Designing a minibinder against a YokE-like PH domain protein

The target is a YokE-like PH domain-containing protein from Acidihalobacter aeolianus, used here with this sequence: MAKQSGDDRFLTRRELKHLPELLLDDEQVISFASGIMDGNSWLIALTDMRIIFINKKFLWGMEFTSINLNQINAITGRTGIVMGAIAIEDGASTRTIKNVLKRCVNPFVQSANQALFALRQPRGA

The starting binder is an 81-residue minibinder: NKIKQILSLLLKLEIEIVEKLEELDKQIKEAREKGNEKEAKKLLKYAKILEEVLDFVKAVFSKFVEEYFEEKKEEKKEENN

This is the structural model for those sequences.
């Protein structure tokens, strides 16, 4: 749908459906970013429920992890001239995805913070 | 498997391009700190061209990922016949 959040041309929402059973039935993908973590290239996907980390090297082996949005303490971005990074902090650690294209950092971080805010909104009484 | 070999090659290329972009980012910062805006603009131009190459490499990677899963789907149909 809208491509204003952290669009990385590696995978679209439609293309993610070809990765078997990655998404839950009602789970919506909001944004993507791509970068380097631990010497490997990763795709990170923001959904309305979690952030999913997919190691591109093991894509066919279904090696991925995720962090539920309710466990995330902070998501921050930093940018240089053409590159940047995204840091995702839960209660146990901080995961930093480096070497992210600058144009992808702020849209992803903004979308992630909006999703965190929406998750923490009280439901109507 | 031929597609997996192609994907591995494309992934290596992606990583090398990203590392070069990070080098350019650092060099642009250094040029601006020295007041050399002519050099900084030149390096930024190179970085933007390399970003286009990176986008293309990622697009090709995505196409071969699609091809991989199409082959798995066709193999499953042949086994069930």

The binder lays two helices across a site of mixed chemistry. Helix 1 runs from the target's Trp60, past its Lys56, Ser41 and Asn99, to a target loop made of Gly80, Ile81, Val82 and Met83. Helix 2 returns across the target's Leu101, Arg103 and Asp8 toward its His18.

Every gain, loss or tie described here is a computational estimate, as is every structure, and none has been measured. Each design is made from, and compared with, the best so far, called the template. At first this is the starting binder.

1. Once Lys4Met, Leu21Ile, Glu22Leu and Lys29Tyr are made, the binder is predicted to grip the target far more loosely than the template does. In the template, Lys4 rests on the target's Trp60, Leu21 and Glu22 on its Met83, and Lys29 on its Ile81. Glu22 also hydrogen bonds to target Asn99, which a leucine side chain cannot do. The design cannot be placed reliably on the target, so its contacts are unknown and no single change can be blamed.

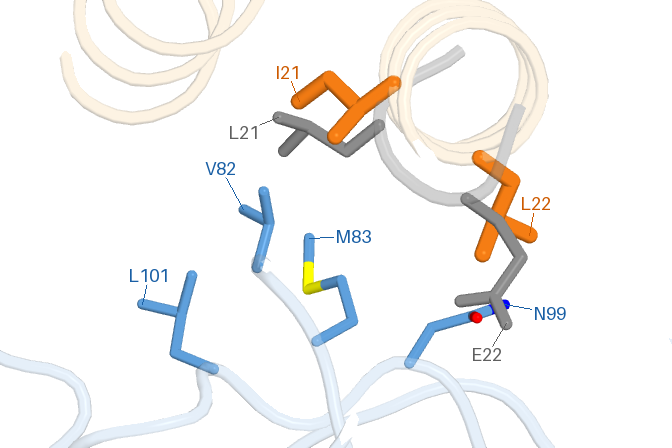
Leu21Ile and Glu22Leu near target Val82, Met83, Asn99 and Leu101, with old side chains in gray, new ones in orange and target residues in blue. The close-ups each come from a single predicted structure, whose polar contacts are dashed; some don't hold up in repeat predictions, and the text doesn't count them.

2. Carrying Glu14Lys, Leu54Trp, Asp55Glu and Tyr68Gly, the binder is greatly impaired in predicted binding. The template's Glu14 and Asp55 form salt bridges with target Lys56 and Arg103, while its Leu54 and Tyr68 cover target Leu101 and Trp60. No dependable pose emerges. Facing one lysine with another is a plausible cost, as is removing an aromatic ring, but the effects cannot be separated.

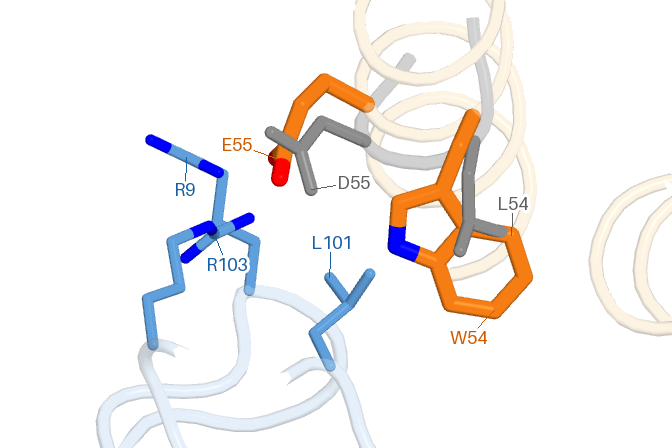
Asp55Glu and Leu54Trp, overlaid on the template's pose, with target Arg9, Leu101 and Arg103.

3. The design with Val18Phe, Ile28Phe, Asp55Trp and Phe61Met is modelled as a severely compromised binder. Trp55 exchanges the salt bridge to target Arg103 for contact with target Asp8, Arg9 and Leu101. Phe18 adds target Ile36, Phe28 stays on target Ile81, and Met61 meets target Phe10 in place of Lys56. Elsewhere, binder Glu22 and Asp25 lose their hold on target Met83. The new contacts apparently fail to repay the lost ones, though no one change is isolated.

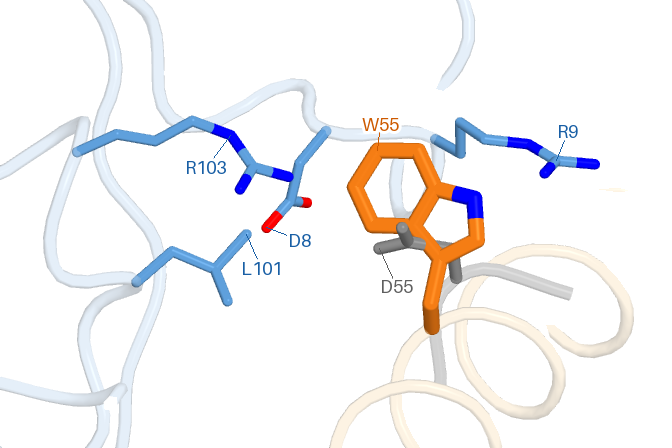
Asp55Trp with target Asp8, Arg9, Leu101 and Arg103.

4. With Leu21Ile alone, the binder is expected to hold the target more loosely than the template does. Isoleucine keeps leucine's contact with target Met83 and adds target Val82. However, binder Glu22 leaves Met83, and binder Asp25 loses both its contact with Val82 and its hydrogen bond to the backbone of target Ile81. Isoleucine branches closer to the main chain, which may disturb how its neighbours meet the loop.

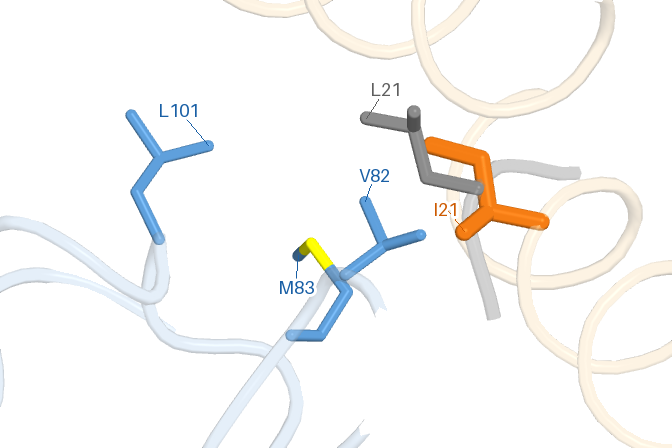
Leu21Ile beside target Val82, Met83 and Leu101.

5. Carrying Leu7Ile, Leu11Phe, Glu22Arg and Phe69Leu, the binder falls far below the template in computed binding. The original Leu7 lies against target Trp60, Leu11 against target Lys56 and Lys57, Glu22 against target Met83 and Asn99, and Phe69 against target His18 and Leu19. Shape or charge is altered at all these places, and without a trustworthy pose the cause remains open.

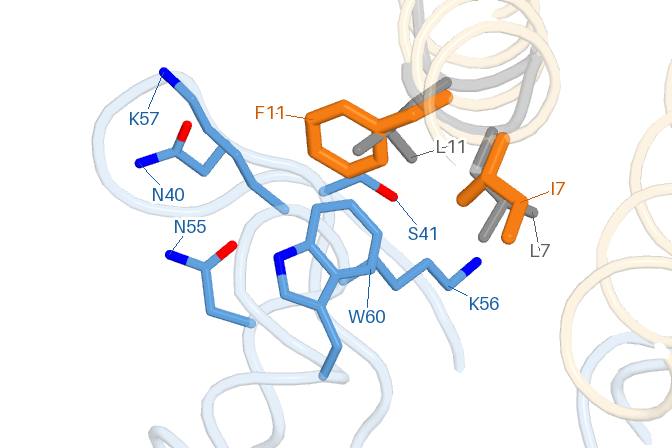
Leu11Phe and Leu7Ile, overlaid on the template's pose, with target residues including Lys56, Lys57 and Trp60.

6. The design with Glu51Ile, Lys58Arg, Phe69Glu and Glu75Lys is predicted to be an improved binder. Position 51 still meets target Leu101, now with a nonpolar side chain that should suit leucine better, and binder Val18 gains contact with target Ile36. The other contacts do not explain the gain. Arg58 loses lysine's salt bridge to target Asp8 and sits near the like charge of target Lys56, Glu69 only grazes target His18, and position 75 has no lasting contact before or after. The credit belongs to the group, and all four changes enter the new template.

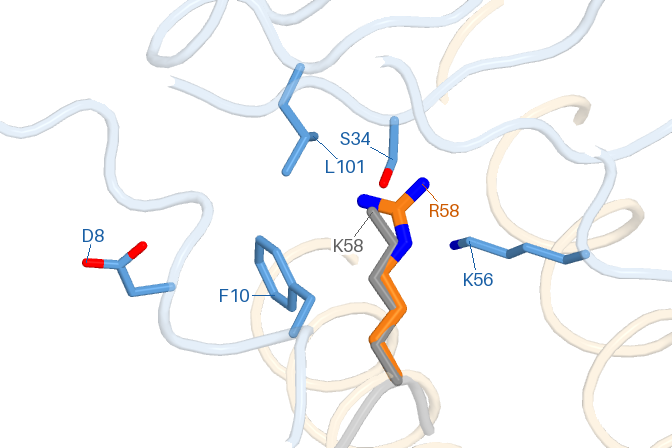
Lys58Arg among target Asp8, Phe10, Ser34, Lys56 and Leu101.

7. Once Val65Asn is made, the predicted grip is about as tight as the template's. Valine at this helix 2 position brushes target Leu59, and asparagine brushes target His18, Leu59 and Trp60. Such light contact probably makes polarity matter little. The template keeps valine.

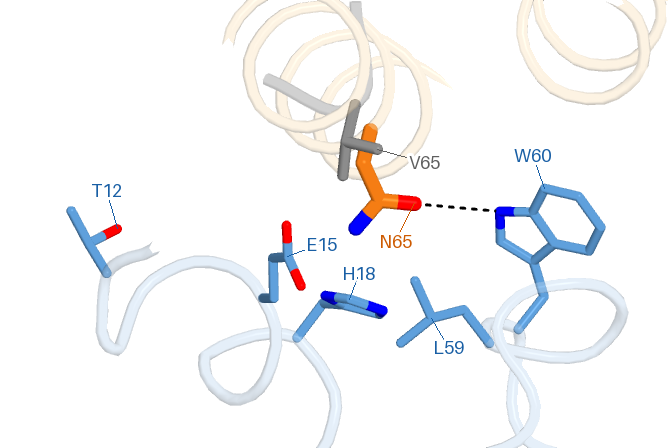
Val65Asn with target residues including His18, Leu59 and Trp60.

8. Carrying Glu19Arg, the binder is essentially unchanged in predicted binding. Neither side chain at this helix 1 position stays in contact with the target, which likely explains why reversing the charge has so little effect. The change is not kept.

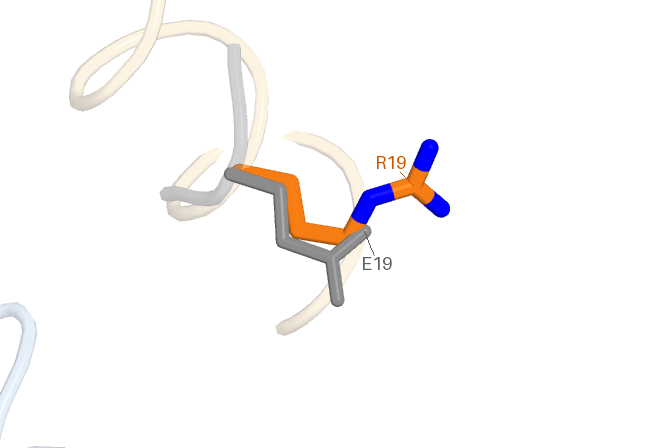
Glu19Arg, with no target residue near enough to draw.

9. The Glu66Ala design is modelled as a binder equivalent to the template. The glutamate, on helix 2, only skims target Arg14, and alanine makes no persistent contact. Opposite charges that lie near each other without forming a salt bridge may be worth little. Glu66 stays.

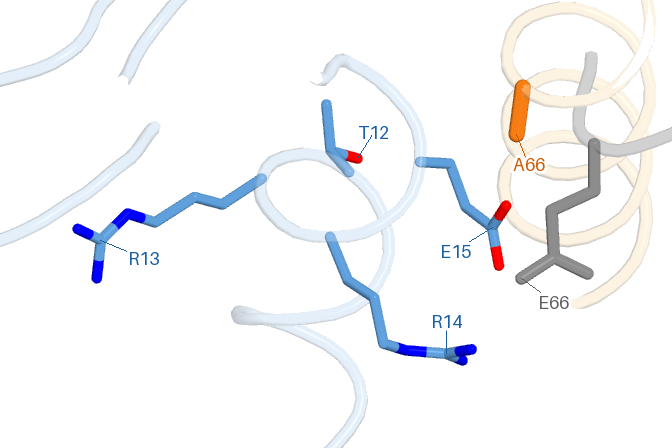
Glu66Ala near target Thr12, Arg13, Arg14 and Glu15.

10. After Asp25Gly, the binder is expected to grip more loosely than the template. Asp25 nestles against the target loop from Gly80 to Met83 and hydrogen bonds to the backbone of its Ile81, Val82 and Met83. A carboxylate is well suited to gathering a loop's exposed amide groups. Glycine retains only faint contact with Ile81 and Val82, and the missing bonds probably outweigh a new contact between binder Leu21 and target Val82.

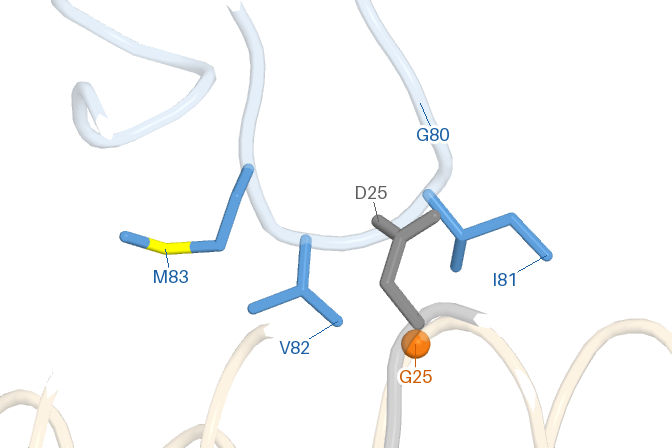
Asp25Gly at target Gly80, Ile81, Val82 and Met83.

11. With Leu11Asn, Lys29Tyr, Asp55Ser and Arg58Asn, the binder is heavily impaired in computed binding. In the template, Leu11 leans on target Lys56 and Lys57, and Asp55 touches target Phe10 and pairs with target Arg103. Lys29 just reaches target Ile81, while Arg58 lies near target Lys56. Losing the leucine's nonpolar surface or the aspartate's charge could matter, but there is no reliable pose to show it.

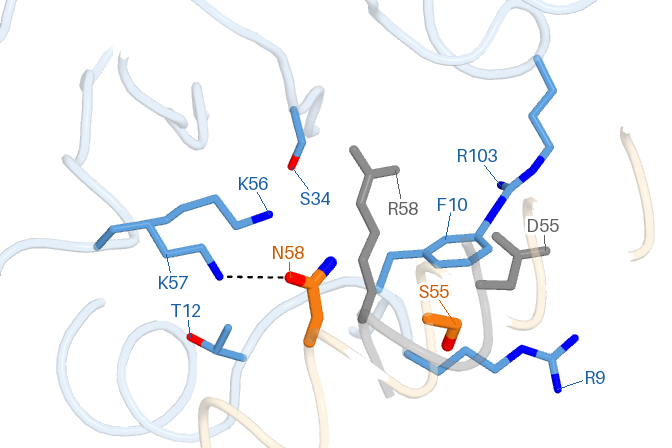
Arg58Asn and Asp55Ser with target residues including Phe10, Ser34, Lys56 and Arg103.

12. The design with Arg58Leu, Ser62Gly, Glu66Ile and Glu69Pro is predicted to be a compromised binder. Leu58 removes the like charge beside target Lys56, but Gly62 loses serine's hydrogen bond to the backbone of target Phe10, and Pro69 loses a light touch on target His18. The binder shifts, with Ile66 settling on target Leu19, Phe32 and Leu43 and Tyr68 leaving target Trp60. Glycine and proline both tend to destabilize helices, which may contribute.

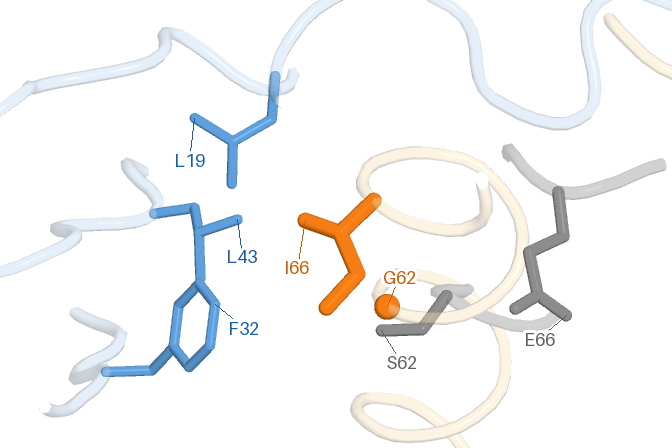
Glu66Ile and Ser62Gly with target Leu19, Phe32 and Leu43, the template overlaid on the new pose.

13. Once Ile28Phe is made, the modelled grip is far looser than the template's. Both side chains contact target Ile81, so the differences lie elsewhere. Binder Asp25 loses target Gly80 and its hydrogen bond to the Ile81 backbone, and binder Glu14 loses its salt bridge to target Lys56, although binder Arg58 gains contacts with target Ser34 and Asn99. The larger ring seems to displace helix 1 from its polar partners. It may also have contributed to the loss in design 3.

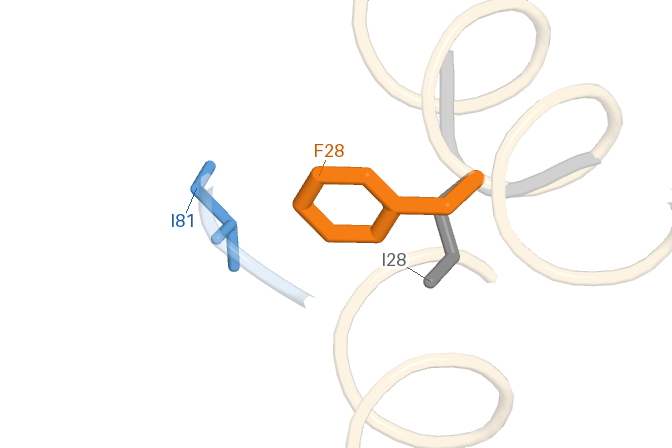
Ile28Phe against target Ile81, the template overlaid on the new pose.

14. Carrying Val18Leu, the binder is improved in predicted binding. Leucine keeps valine's contacts with target Ile36 and Asn99 and adds a backbone hydrogen bond with Asn99. Binder Ile15 now reaches target Ile36 and Asn40, and binder Arg58 hydrogen bonds to target Ser34. In exchange, binder Glu22 loses its bond to Asn99 and binder Phe61 leaves target Leu59. Leucine's longer reach and greater preference for helices may seat helix 1 better. Phenylalanine here, in design 3, came with other changes and so sets no clear size limit. Val18Leu joins the template.

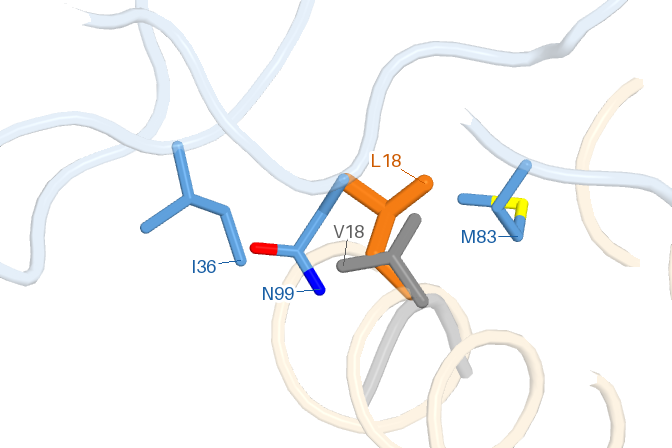
Val18Leu with target Ile36, Met83 and Asn99.

15. The Glu78Lys design is computed to bind on a par with the new template. Position 78 lies near the end of helix 2, and neither residue engages the target steadily, so its charge probably matters little. The change is set aside.

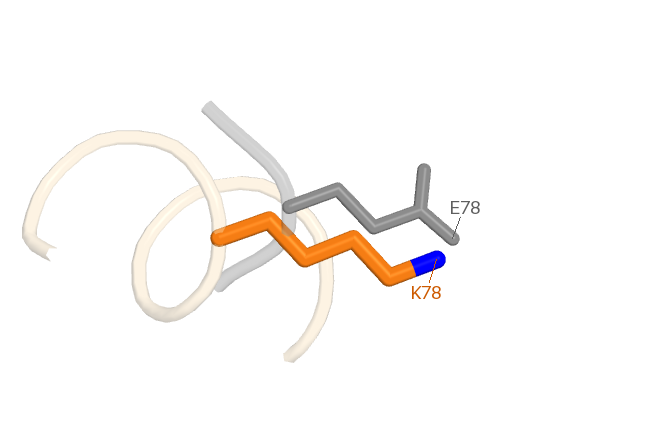
Glu78Lys, with no target residue within drawing range.

16. With Lys76Glu, the binder is expected to hold on about as tightly as the template does. This reverses a charge in the opposite direction on the same stretch of helix, again with no sustained target contact before or after. Lys76 is retained.

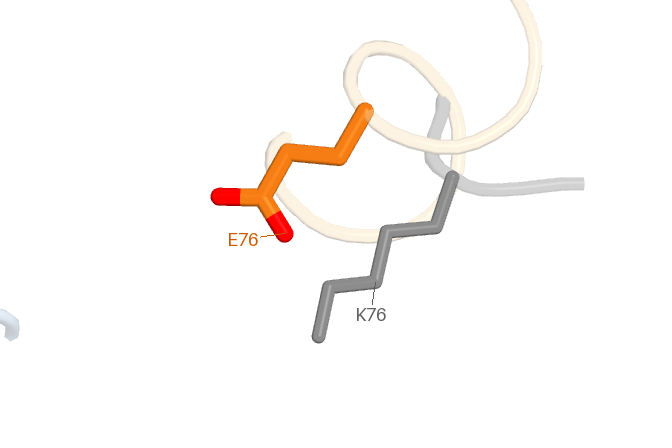
Lys76Glu, with no target residue close enough to appear.

17. Carrying Glu19Arg, now alongside Leu18, the binder is much the same in predicted binding. Glu19 lightly touches target Ile36 and Asn99, whereas Arg19 lightly touches target Ile36 and Gly39. Binder Glu22 regains its hydrogen bond to Asn99 without evident benefit, suggesting that this bond is not decisive. The template stands.

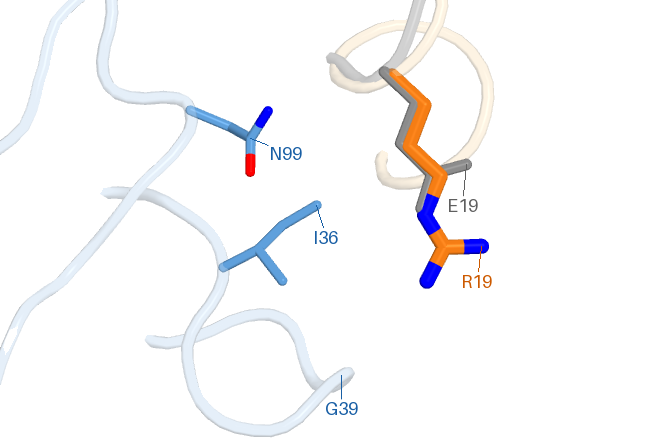
Glu19Arg near target Ile36, Gly39 and Asn99.

18. The Glu14Ala design is predicted to be a severely compromised binder. Glu14 hydrogen bonds to target Ser41 and forms a salt bridge with target Lys56. Alanine can do neither, and the binder no longer finds a dependable pose. Because this change stands alone, it points to Glu14 as an anchor, in keeping with the charge reversal in design 2 and the broken salt bridge in design 13.

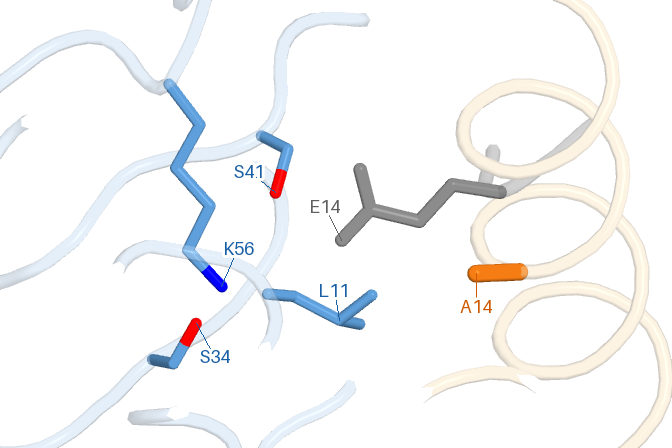
Glu14Ala with target Leu11, Ser34, Ser41 and Lys56.

The best design overall is design 14, which carries Val18Leu, Glu51Ile, Lys58Arg, Phe69Glu and Glu75Lys. It is predicted to bind better than the starting binder, and its interface is modelled with confidence. Its sequence is: NKIKQILSLLLKLEIEILEKLEELDKQIKEAREKGNEKEAKKLLKYAKILIEVLDFVRAVFSKFVEEYEEEKKEKKKEENN

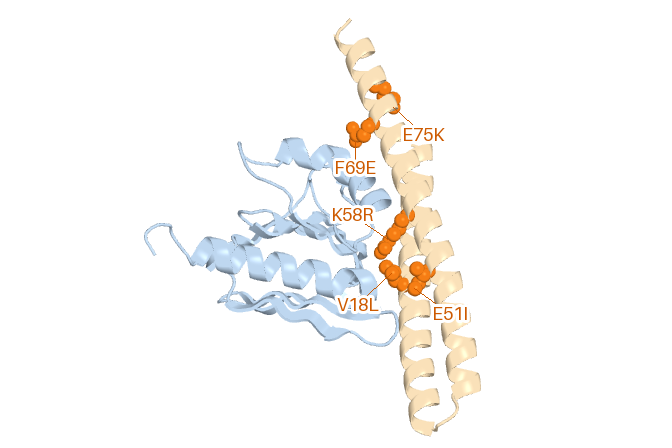
The final complex, with the target in pale blue, the binder in pale orange and the side chains that differ from the start as orange spheres.

The predictions favor a binder with two acidic anchors on helix 1: Glu14 for the target's Ser41 and Lys56, and Asp25 for the backbone of its Ile81 to Met83 loop. Around these they favor aliphatic side chains of particular shapes. Leucine is preferred to valine at 18, against target Ile36 and Asn99, and to isoleucine at 21, against target Met83. Isoleucine is preferred to phenylalanine at 28, against target Ile81.

Support for the other positions is less direct, since they change only in groups. The favored design sets Ile51 and Leu54 on target Leu101, Leu7 and Tyr68 on target Trp60, and Leu11 along target Lys56 and Lys57. Its Asp55 pairs with target Arg103, its Arg58 with target Asp8 and Ser34, and its Glu69 hydrogen bonds to target His18. The changes tried singly at binder positions 19, 65, 66, 76 and 78 make little predicted difference.

The predictions disfavor removing either acidic anchor, and possibly placing glycine or proline in the contacting part of helix 2. They also disfavor nearby changes that keep or add a nonpolar contact while costing an anchor its hydrogen bonds or salt bridge.